A binder for this site on the target, a toxin, faces mixed chemistry: acidic side chains, which are costly to strip of water, lie among aromatic and aliphatic ones, on a surface built from both helix and strand. All structures and binding effects described here come from computation, and none has been measured.

Target sequence: MSEKFYILSEAADQDLEDIFNFTLDKFGFDQAERYLLEIDLVFQNLIVHLELGKRRNEIKENLYSFTKDNHVIFYRVLDNHIRIVRILHGSRDIPNYF

Starting nanobody (VHH) sequence: QVQLVESGGALVQPGGSLRLSCAASGFTSSIKNMRWYRQAPGKEREWVAAIILKIGLATYEDSVKGRFTISRDDARNTVYLQMNSLKPEDTAVYYCAAATAFISLIGGPEKLMDHWGQGTQVTVSS

Folding the sequences together gives this model.
């Protein structure tokens, strides 16, 4: 069987680091570590269940979103993987990030 | 170009300990993730441990959790794998790998790793 996977765009990589640093500052290392691992589990579930997210064609073609707590994960679906495009706080003005 | 060199592989008895090193040289500022993989004779190479260098977050394959610890020395561009309570099934060639993109924290296809070392042999036998 082909192995399915996810990759992060450079912007999403920075988003994840920013989320880690914010959570570390507010709640400590154990909470920041746990939250990032929970986000990774979400990415793994999206790989297995590609249809779980909402289709967001009003923003961009082939864009999907999925909400984890206060963050929205935006991703594209490709042949054998997903690409995580952005991970934005729910209060952000979404069009400015695409 | 990035080069990775593993060292520290040896023959040890069951229950013993060993520390592996992975020294990076070249354009090392581009590296975001480092991982350890291992390949036992006749088996496919498997993920063992990973570390996100910038934040120090480490993850482990279930069979080594609690026994192996990945760590880093940023000043020496070196990542370590401390292996305790070694078992015969830990016998393998251990490979260090590096990626310049952030990838899955838990496992993932080795084809996403950009750079590989040549490996160091660990043998656990009485």
């Amino acid at each position: 069987m082909s192995e399915k996977f996810y990759i992060l765009s450079e912007a999403a990589d920075q988003d994840l680091e920013d989320i880690f640093n914010f959570t570390l500052d507010k709640f400590g290392f154990d909470q920041a570590e746990r939250y990032l691992l929970e986000i990774d589990l979400v990415f793994q579930n999206l790989i297995v269940h590609l249809e779980l997210g909402k289709r967001r064609n009003e923003i961009k073609e082939n864009l999907y979103s999925f909400t984890k707590d206060n963050h929205v994960i935006f991703y594209r679906v490709l042949d054998n993987h997903i690409r995580i495009v952005r991970i934005l706080h729910g209060s952000r003005d979404i069009p400015n990030y695409f | 170009q990035v080069q990775l060199v593993e060292s520290g592989g040896a023959l040890v008895q069951p229950g013993g300990s060993l520390r592996l090193s992975c020294a990076a040289s070249g354009f090392t500022s581009s590296i975001k993730n480092m991982r350890w993989y291992r390949q036992a004779p006749g088996k496919e190479r498997e993920w063992v441990a990973a570390i996100i260098l910038k934040i120090g977050l480490a993850t482990y394959e279930d069979s080594v959790k609690g026994r192996f610890t990945i760590s880093r020395d940023d000043a020496r561009n070196t990542v370590y794998l401390q292996m305790n309570s070694l078992k015969p099934e830990d016998t393998a060639v251990y490979y260090c790998a590096a990626a310049t993109a952030f990838i899955s924290l838990i496992g993932g296809p080795e084809k996403l790793m950009d750079h590989w070392g040549q490996g160091t042999q660990v043998t656990v036998s009485s």

Numbering runs sequentially along each chain and follows no antibody scheme. Every substitution is in the binder, and each round is built on and compared with the running best, initially the starting design.

## Round 1

The substitutions p.Leu105Lys + p.Leu112Trp alter the binder's CDR3 loop. Leu105 lies against target Leu36 and Asp40 and makes a backbone hydrogen bond to target Tyr6, while Leu112 rests on target Phe5. If the pair is introduced, binding is predicted to weaken, so it is dropped. The variant cannot be placed reliably on the target, leaving no contacts to explain the loss.

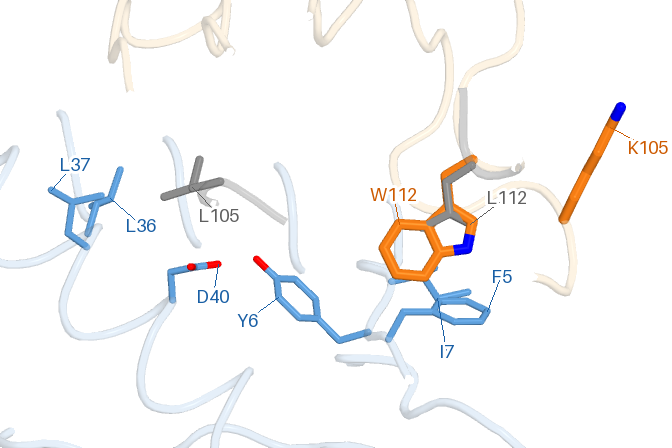
Substitutions p.Leu105Lys + p.Leu112Trp are overlaid on the earlier pose, with old side chains gray, new ones orange, and target residues, including Phe5, Leu36 and Asp40, blue. Dashes in these pictures mark polar contacts in a single prediction; the discussion ignores those that don't recur across predictions.

## Round 2

In CDR3, p.Phe102Ser + p.Ser104Asn replaces a ring lying against target Leu8 and Asp13 and a serine touching target Tyr6. Under this pair, predicted affinity moves sharply upward, and the variant becomes the running best.

Ser102 keeps both neighbours and adds hydrogen bonds to target Asp13 and, backbone to backbone, Leu8. Asn104 contacts target Phe5 and Tyr6 and hydrogen-bonds to the Tyr6 backbone. Binder Lys32, already paired with target Asp13, gains a salt bridge to Glu10. Compact polar residues probably suit the strand and the nearby carboxylate, though neither substitution can be credited alone.

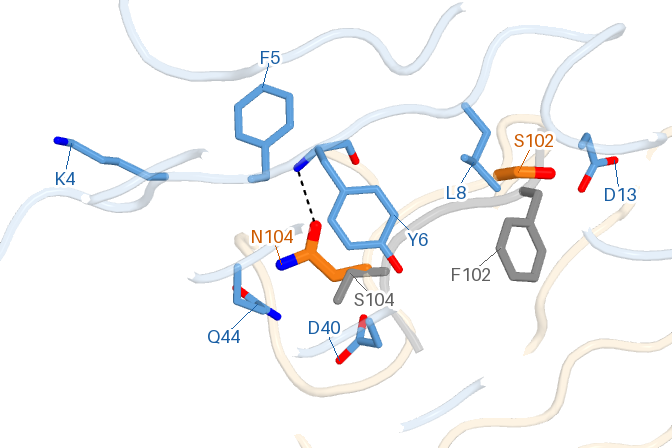
Substitutions p.Phe102Ser + p.Ser104Asn appear with target Phe5, Tyr6, Leu8 and Asp13.

## Round 3

Further along CDR3, p.Pro109Gly + p.Leu112Pro changes two residues that touch target Phe5, with Pro109 also reaching target Glu3. For binding, the pair is predicted to be detrimental, and it is discarded. Pro112 still meets Phe5, but Gly109 only grazes Glu3. Despite new contacts elsewhere, binder Ser102 loses its hydrogen bonds, suggesting that relocating a proline and adding a flexible glycine reshapes the loop.

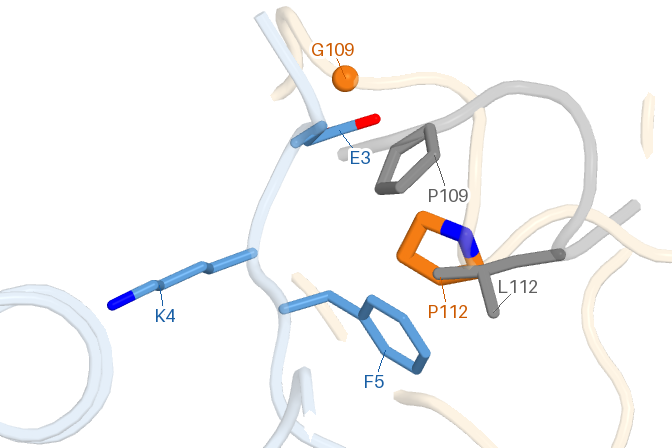
Substitutions p.Pro109Gly + p.Leu112Pro are shown beside target Glu3, Lys4 and Phe5.

## Round 4

Both CDR3 residues replaced in p.Lys111Gln + p.Leu112Lys lean on target Phe5. If these substitutions are made, binding is expected to weaken, and the running best stands. Lys112 retains the contact, Gln111 finds no lasting partner, and binder Ser102 sits less snugly against target Asp13. Poorer nonpolar cover for the Phe5 ring may be the cost.

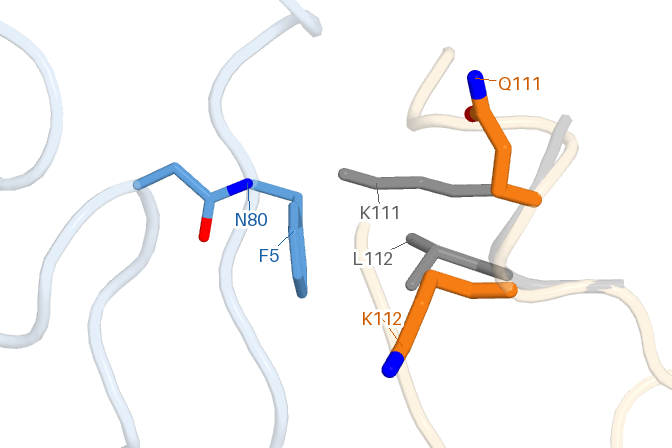
Substitutions p.Lys111Gln + p.Leu112Lys are drawn with target Phe5 and Asn80.

## Round 5

The pair p.Leu105Gly + p.Ile106Met falls in the middle of CDR3. Leu105 rests against target Asp40 and makes backbone hydrogen bonds to it and Tyr6; Ile106 makes one to target Gln44. Under this change, computed affinity moves steeply downward, and it is not kept. No dependable bound arrangement emerges, so lost bulk and added flexibility at glycine are only possible causes.

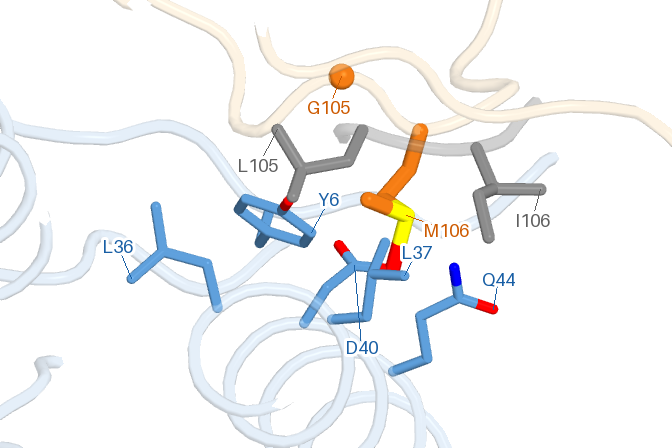
Substitutions p.Leu105Gly + p.Ile106Met appear with target Tyr6, Asp40 and Gln44.

## Round 6

With p.Ser102Arg + p.Ile103Trp, CDR3 changes at the serine bonded to target Leu8 and Asp13 and at an isoleucine that brushes target Tyr6 and Ile7. For modelled binding, this is strongly detrimental, and the variant is set aside. The binder shifts: Trp103 meets Asp13, Arg102 approaches target Arg83, and binder Lys32 loses its bridge to target Glu10. Added bulk and charge repulsion plausibly compound the loss of the serine's bonds.

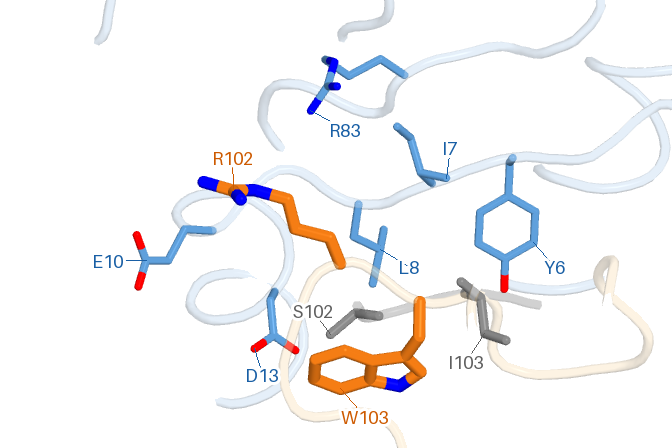
Substitutions p.Ser102Arg + p.Ile103Trp are shown with target Leu8, Glu10, Asp13 and Arg83.

## Round 7

The CDR3 pair p.Ala101Leu + p.Leu105Ile replaces an alanine that skims target Ile7 and the leucine bonded through its backbone to target Tyr6 and Asp40. If it is introduced, predicted binding stays about the same, and the running best is unchanged. Leu101 still hardly reaches Ile7, while Ile105 reproduces the leucine's contacts. Position 105 appears to accept either branched hydrophobic side chain.

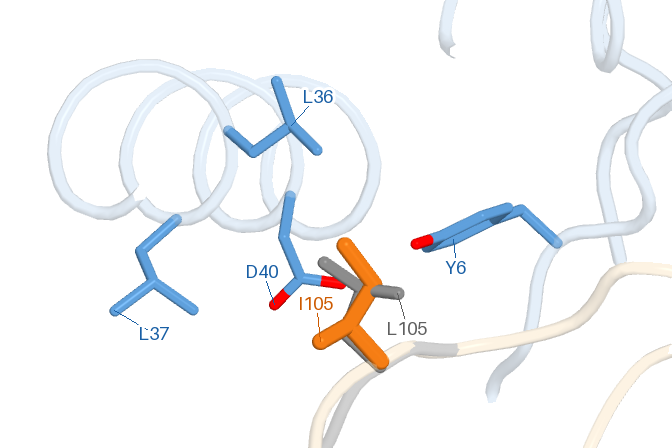
Substitution p.Leu105Ile is drawn with target Tyr6, Leu36, Leu37 and Asp40.

## Round 8

In p.Ser102Arg + p.Asn104Ser, the outgoing serine bonds to target Leu8 and Asp13, and the asparagine engages target Phe5 and Tyr6. Under this pair, predicted affinity falls a long way, so neither is kept.

Arg102 preserves the Leu8 backbone bond and forms salt bridges with target Glu10 and Asp13, but binder Lys32 loses its bridges to the same acids. Ser104 touches Tyr6 without the hydrogen bond. The arginine seems merely to take over partners that were already satisfied.

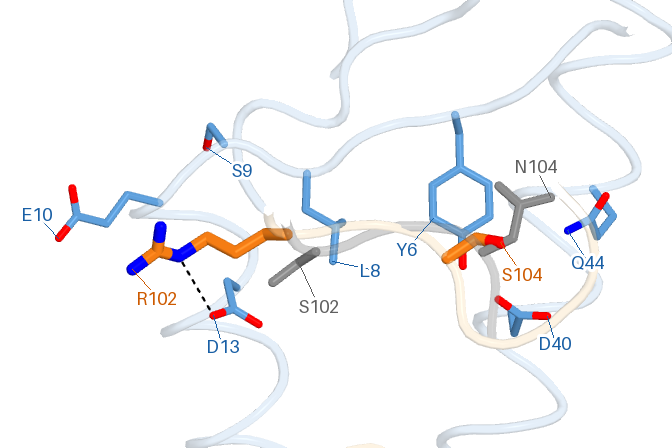
Substitutions p.Ser102Arg + p.Asn104Ser appear with target Tyr6, Leu8, Glu10 and Asp13.

## Round 9

The pair p.Ser102Arg + p.Asn104Ala replaces the same CDR3 residues, which contact target Phe5, Tyr6, Leu8 and Asp13. For binding, it is computed to be highly detrimental and is dropped. Arg102 bridges to Asp13, binder Lys32 again loses its salt bridges, and Ala104 touches Tyr6 with a side chain unable to hydrogen-bond. Competition for the acids and a looser hold on the strand may both contribute.

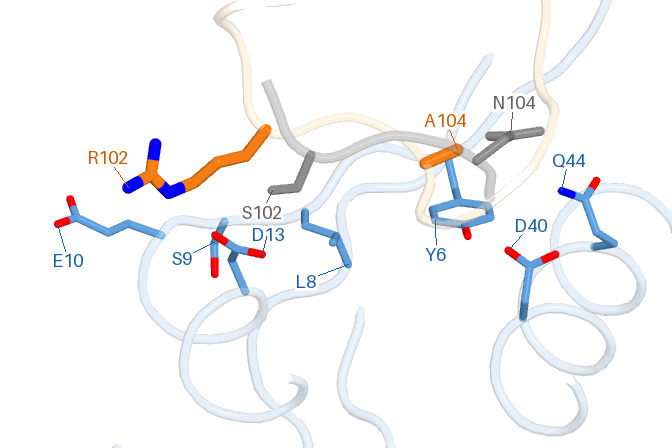
Substitutions p.Ser102Arg + p.Asn104Ala are shown with target Tyr6, Leu8, Glu10 and Asp13.

## Round 10

Two loops change in p.Lys54His + p.Pro109Met. CDR2 Lys54 forms a salt bridge with target Glu17, and CDR3 Pro109 sits against target Glu3 and Phe5. If both are replaced, binding is predicted to weaken greatly, and the running best stays. The variant's placement is too uncertain to read contacts from, although a mostly neutral histidine would be a poor stand-in for lysine's charge.

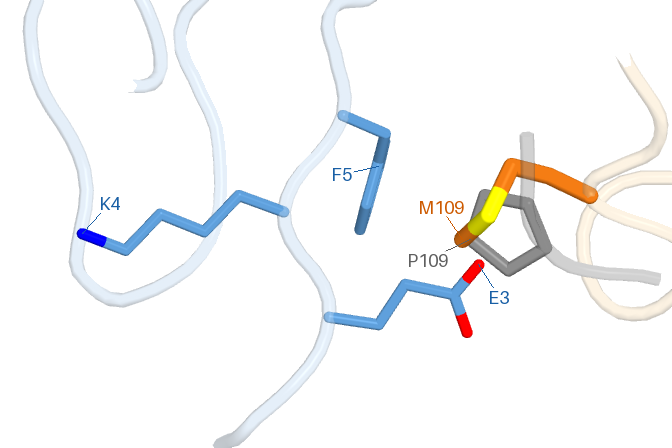
Substitution p.Pro109Met is drawn beside target Glu3, Lys4 and Phe5.

## Round 11

With p.Ser102Arg + p.Asn104Val, the residues exchanged are those hydrogen-bonded to target Tyr6, Leu8 and Asp13. Under this combination, modelled affinity moves downward, and it is discarded. Arg102 now lies against target Ile7, Val104 makes only glancing contact, and binder Ile103 takes up Leu8 and Asp13. The loop apparently rearranges, trading hydrogen bonds for less useful packing.

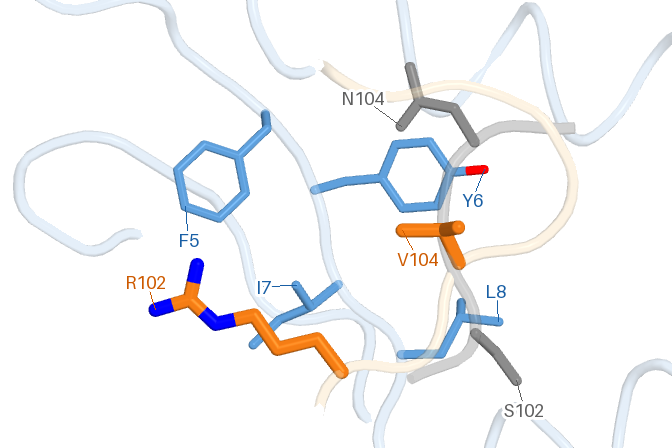
Substitutions p.Ser102Arg + p.Asn104Val appear with target Phe5 through Leu8, the old binder overlaid on the new pose.

## Round 12

In CDR3, p.Ala101Gln + p.Pro109Phe replaces the alanine at the edge of target Ile7 and the proline against target Glu3 and Phe5. For binding, the pair is predicted to be beneficial, and both substitutions join the running best.

Gln101 makes fuller contact with Ile7, and Phe109 keeps the proline's partners. A backbone hydrogen bond to target Tyr6 passes from binder Leu105 to Ile103, while binder Ile106 loses its bond to target Gln44. Longer reach at 101, an aromatic partner for Phe5, or both could explain the gain.

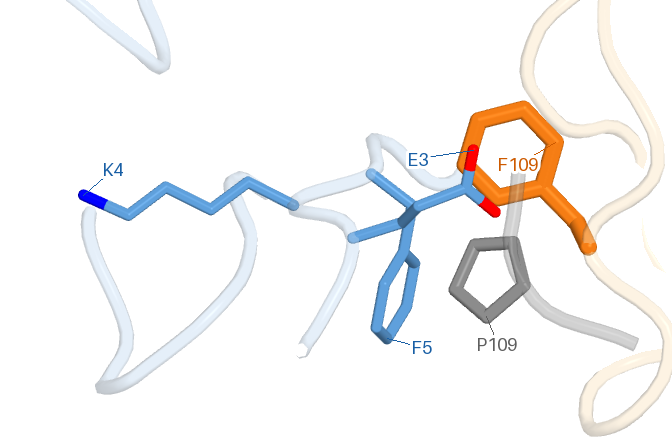
Substitution p.Pro109Phe is shown beside target Glu3, Lys4 and Phe5.

## Round 13

The CDR3 pair p.Ile103Leu + p.Leu112Phe alters the isoleucine now bonded through its backbone to target Tyr6 and the leucine on target Phe5. If it is introduced, binding is expected to weaken severely, so it is left out. No trustworthy pose is obtained, and the reason these modest hydrophobic exchanges cost so much is unclear.

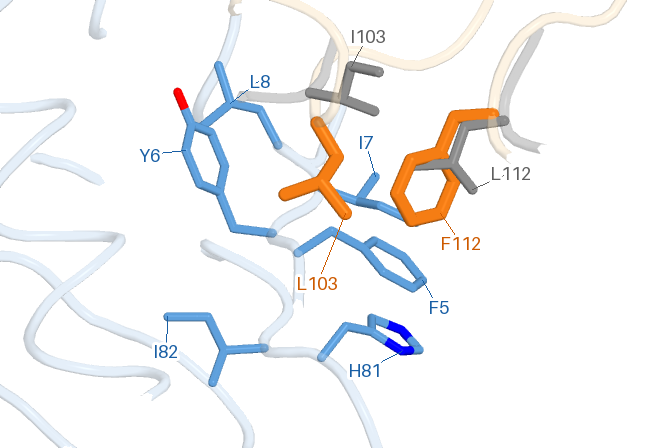
Substitutions p.Ile103Leu + p.Leu112Phe are overlaid on the earlier pose, near target Phe5 through Leu8.

## Round 14

In p.Leu57Val + p.Asn104Val, the outgoing CDR2 leucine touches target Glu33 and Leu36, and the asparagine holds target Phe5 and Tyr6. Under this pair, computed affinity drops sharply, and the running best remains. Val57 touches target Phe20 and Leu36, while Val104 moves to target Leu8, Asp40 and Phe43. Binder Ile103 and Leu105 lose their backbone bonds, suggesting that CDR3 seats less well, though the shorter residue at 57 may contribute.

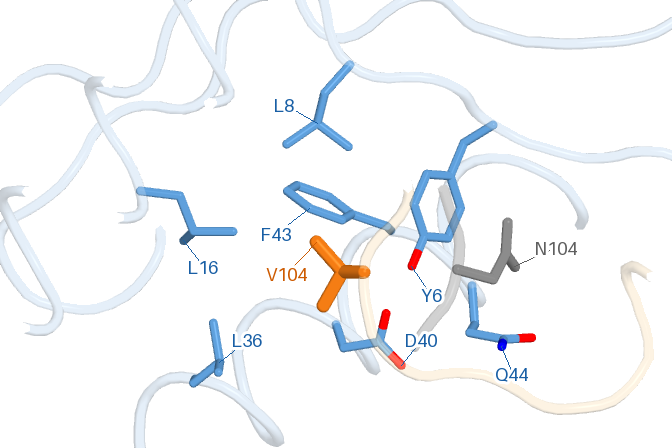
Substitution p.Asn104Val is drawn with target Tyr6, Leu8, Asp40 and Phe43.

## Round 15

The pair p.Asn33Asp + p.Leu57Phe changes a CDR1 asparagine with no persistent target contact and the CDR2 leucine on target Glu33 and Leu36. For modelled binding, it is beneficial, and both are carried forward. Phe57 keeps those neighbours and adds target Phe20 and Leu37, while binder Leu105 gains contact with Leu36. The ring probably fills this helical patch better. Binder Asp33 remains unengaged, but an indirect contribution cannot be excluded.

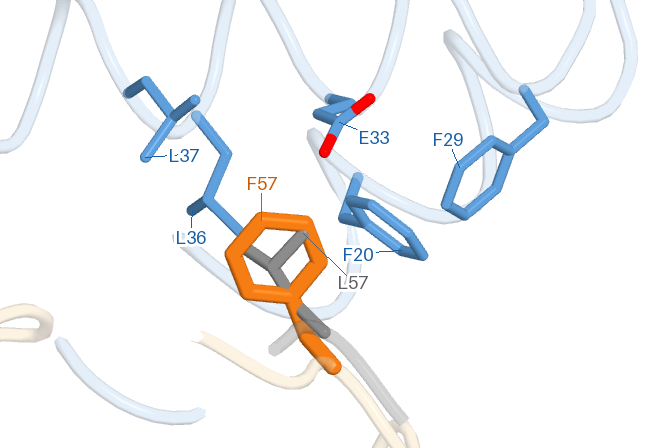
Substitution p.Leu57Phe appears with target Phe20, Glu33, Leu36 and Leu37.

## Round 16

With p.Ile55Thr + p.Asn104Ser, the binder exchanges a CDR2 isoleucine against target Glu17 and Phe20 and the asparagine on target Phe5 and Tyr6. If these are introduced, predicted binding weakens markedly, and they are dropped. Thr55 retains only Phe20. Ser104 keeps both neighbours and even adds a backbone bond with Tyr6, but binder Leu105 loses target Leu36 and Asp40. Losses on the helices likely outweigh the extra bond.

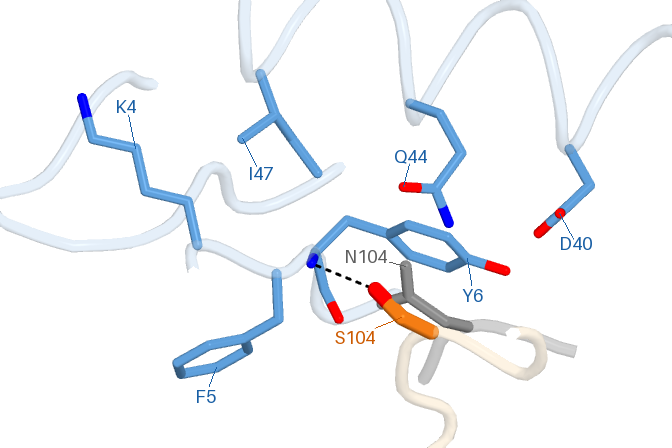
Substitution p.Asn104Ser is shown with target Phe5, Tyr6 and Asp40.

## Round 17

The pair p.Phe57His + p.Leu112Phe replaces the CDR2 ring spanning target Phe20, Glu33, Leu36 and Leu37 and the CDR3 leucine on target Phe5. Under it, predicted affinity moves far downward, and the running best is retained. His57 loses Phe20, Phe112 still meets Phe5, and binder Gln101 parts from target Ile7. A smaller, more polar ring may suit the helical patch poorly, but extra bulk at 112 could also unsettle CDR3.

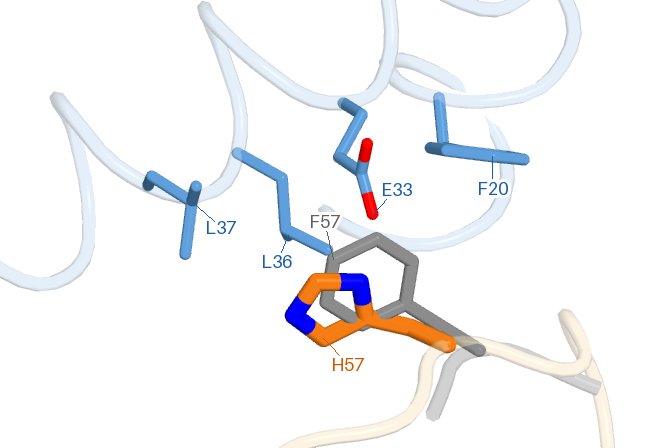
Substitution p.Phe57His is drawn with target Phe20, Glu33, Leu36 and Leu37.

## The resulting design

The overall best comes from round 15 and carries p.Asn33Asp + p.Leu57Phe + p.Ala101Gln + p.Phe102Ser + p.Ser104Asn + p.Pro109Phe. It is predicted to bind far better than the starting design, with a confidently modelled interface.

Final sequence: QVQLVESGGALVQPGGSLRLSCAASGFTSSIKDMRWYRQAPGKEREWVAAIILKIGFATYEDSVKGRFTISRDDARNTVYLQMNSLKPEDTAVYYCAAATQSINLIGGFEKLMDHWGQGTQVTVSS

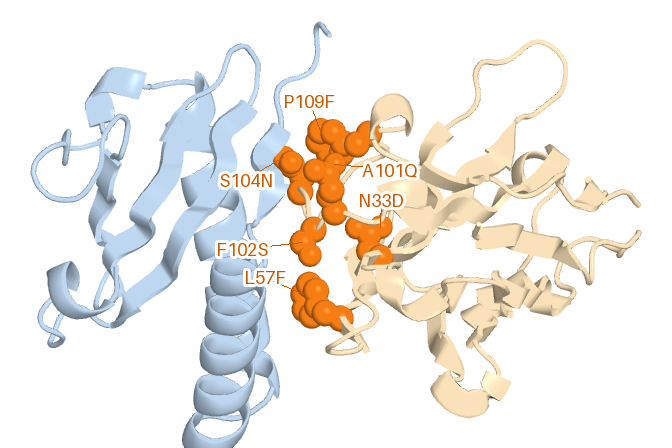
The whole final complex shows the target in pale blue, the binder in pale orange, and side chains that differ from the start as orange spheres.

Because substitutions came in pairs, preferences at single positions are inferences. Along the target's strand, the predictions favor compact hydrogen-bonding residues: binder Ser102 for target Leu8 and Asp13, and binder Asn104 for target Tyr6, with binder Gln101 reaching target Ile7. They favor positive charge facing the acids, with binder Lys32 at target Glu10 and Asp13 and binder Lys54 at target Glu17. Hydrophobic residues complete the interface: binder Ile55 and Phe57 over target Phe20 and its surroundings, leucine or isoleucine at 105 by target Asp40, and binder Phe109 and Leu112 around target Phe5.

The predictions disfavor arginine at 102, which can displace existing salt bridges, as well as glycine at 105 or 109 and smaller or more polar residues at 55 and 57. Every pair that replaces binder Ile103, Asn104 or Leu112 lowers predicted binding, so the predictions favor leaving these in place.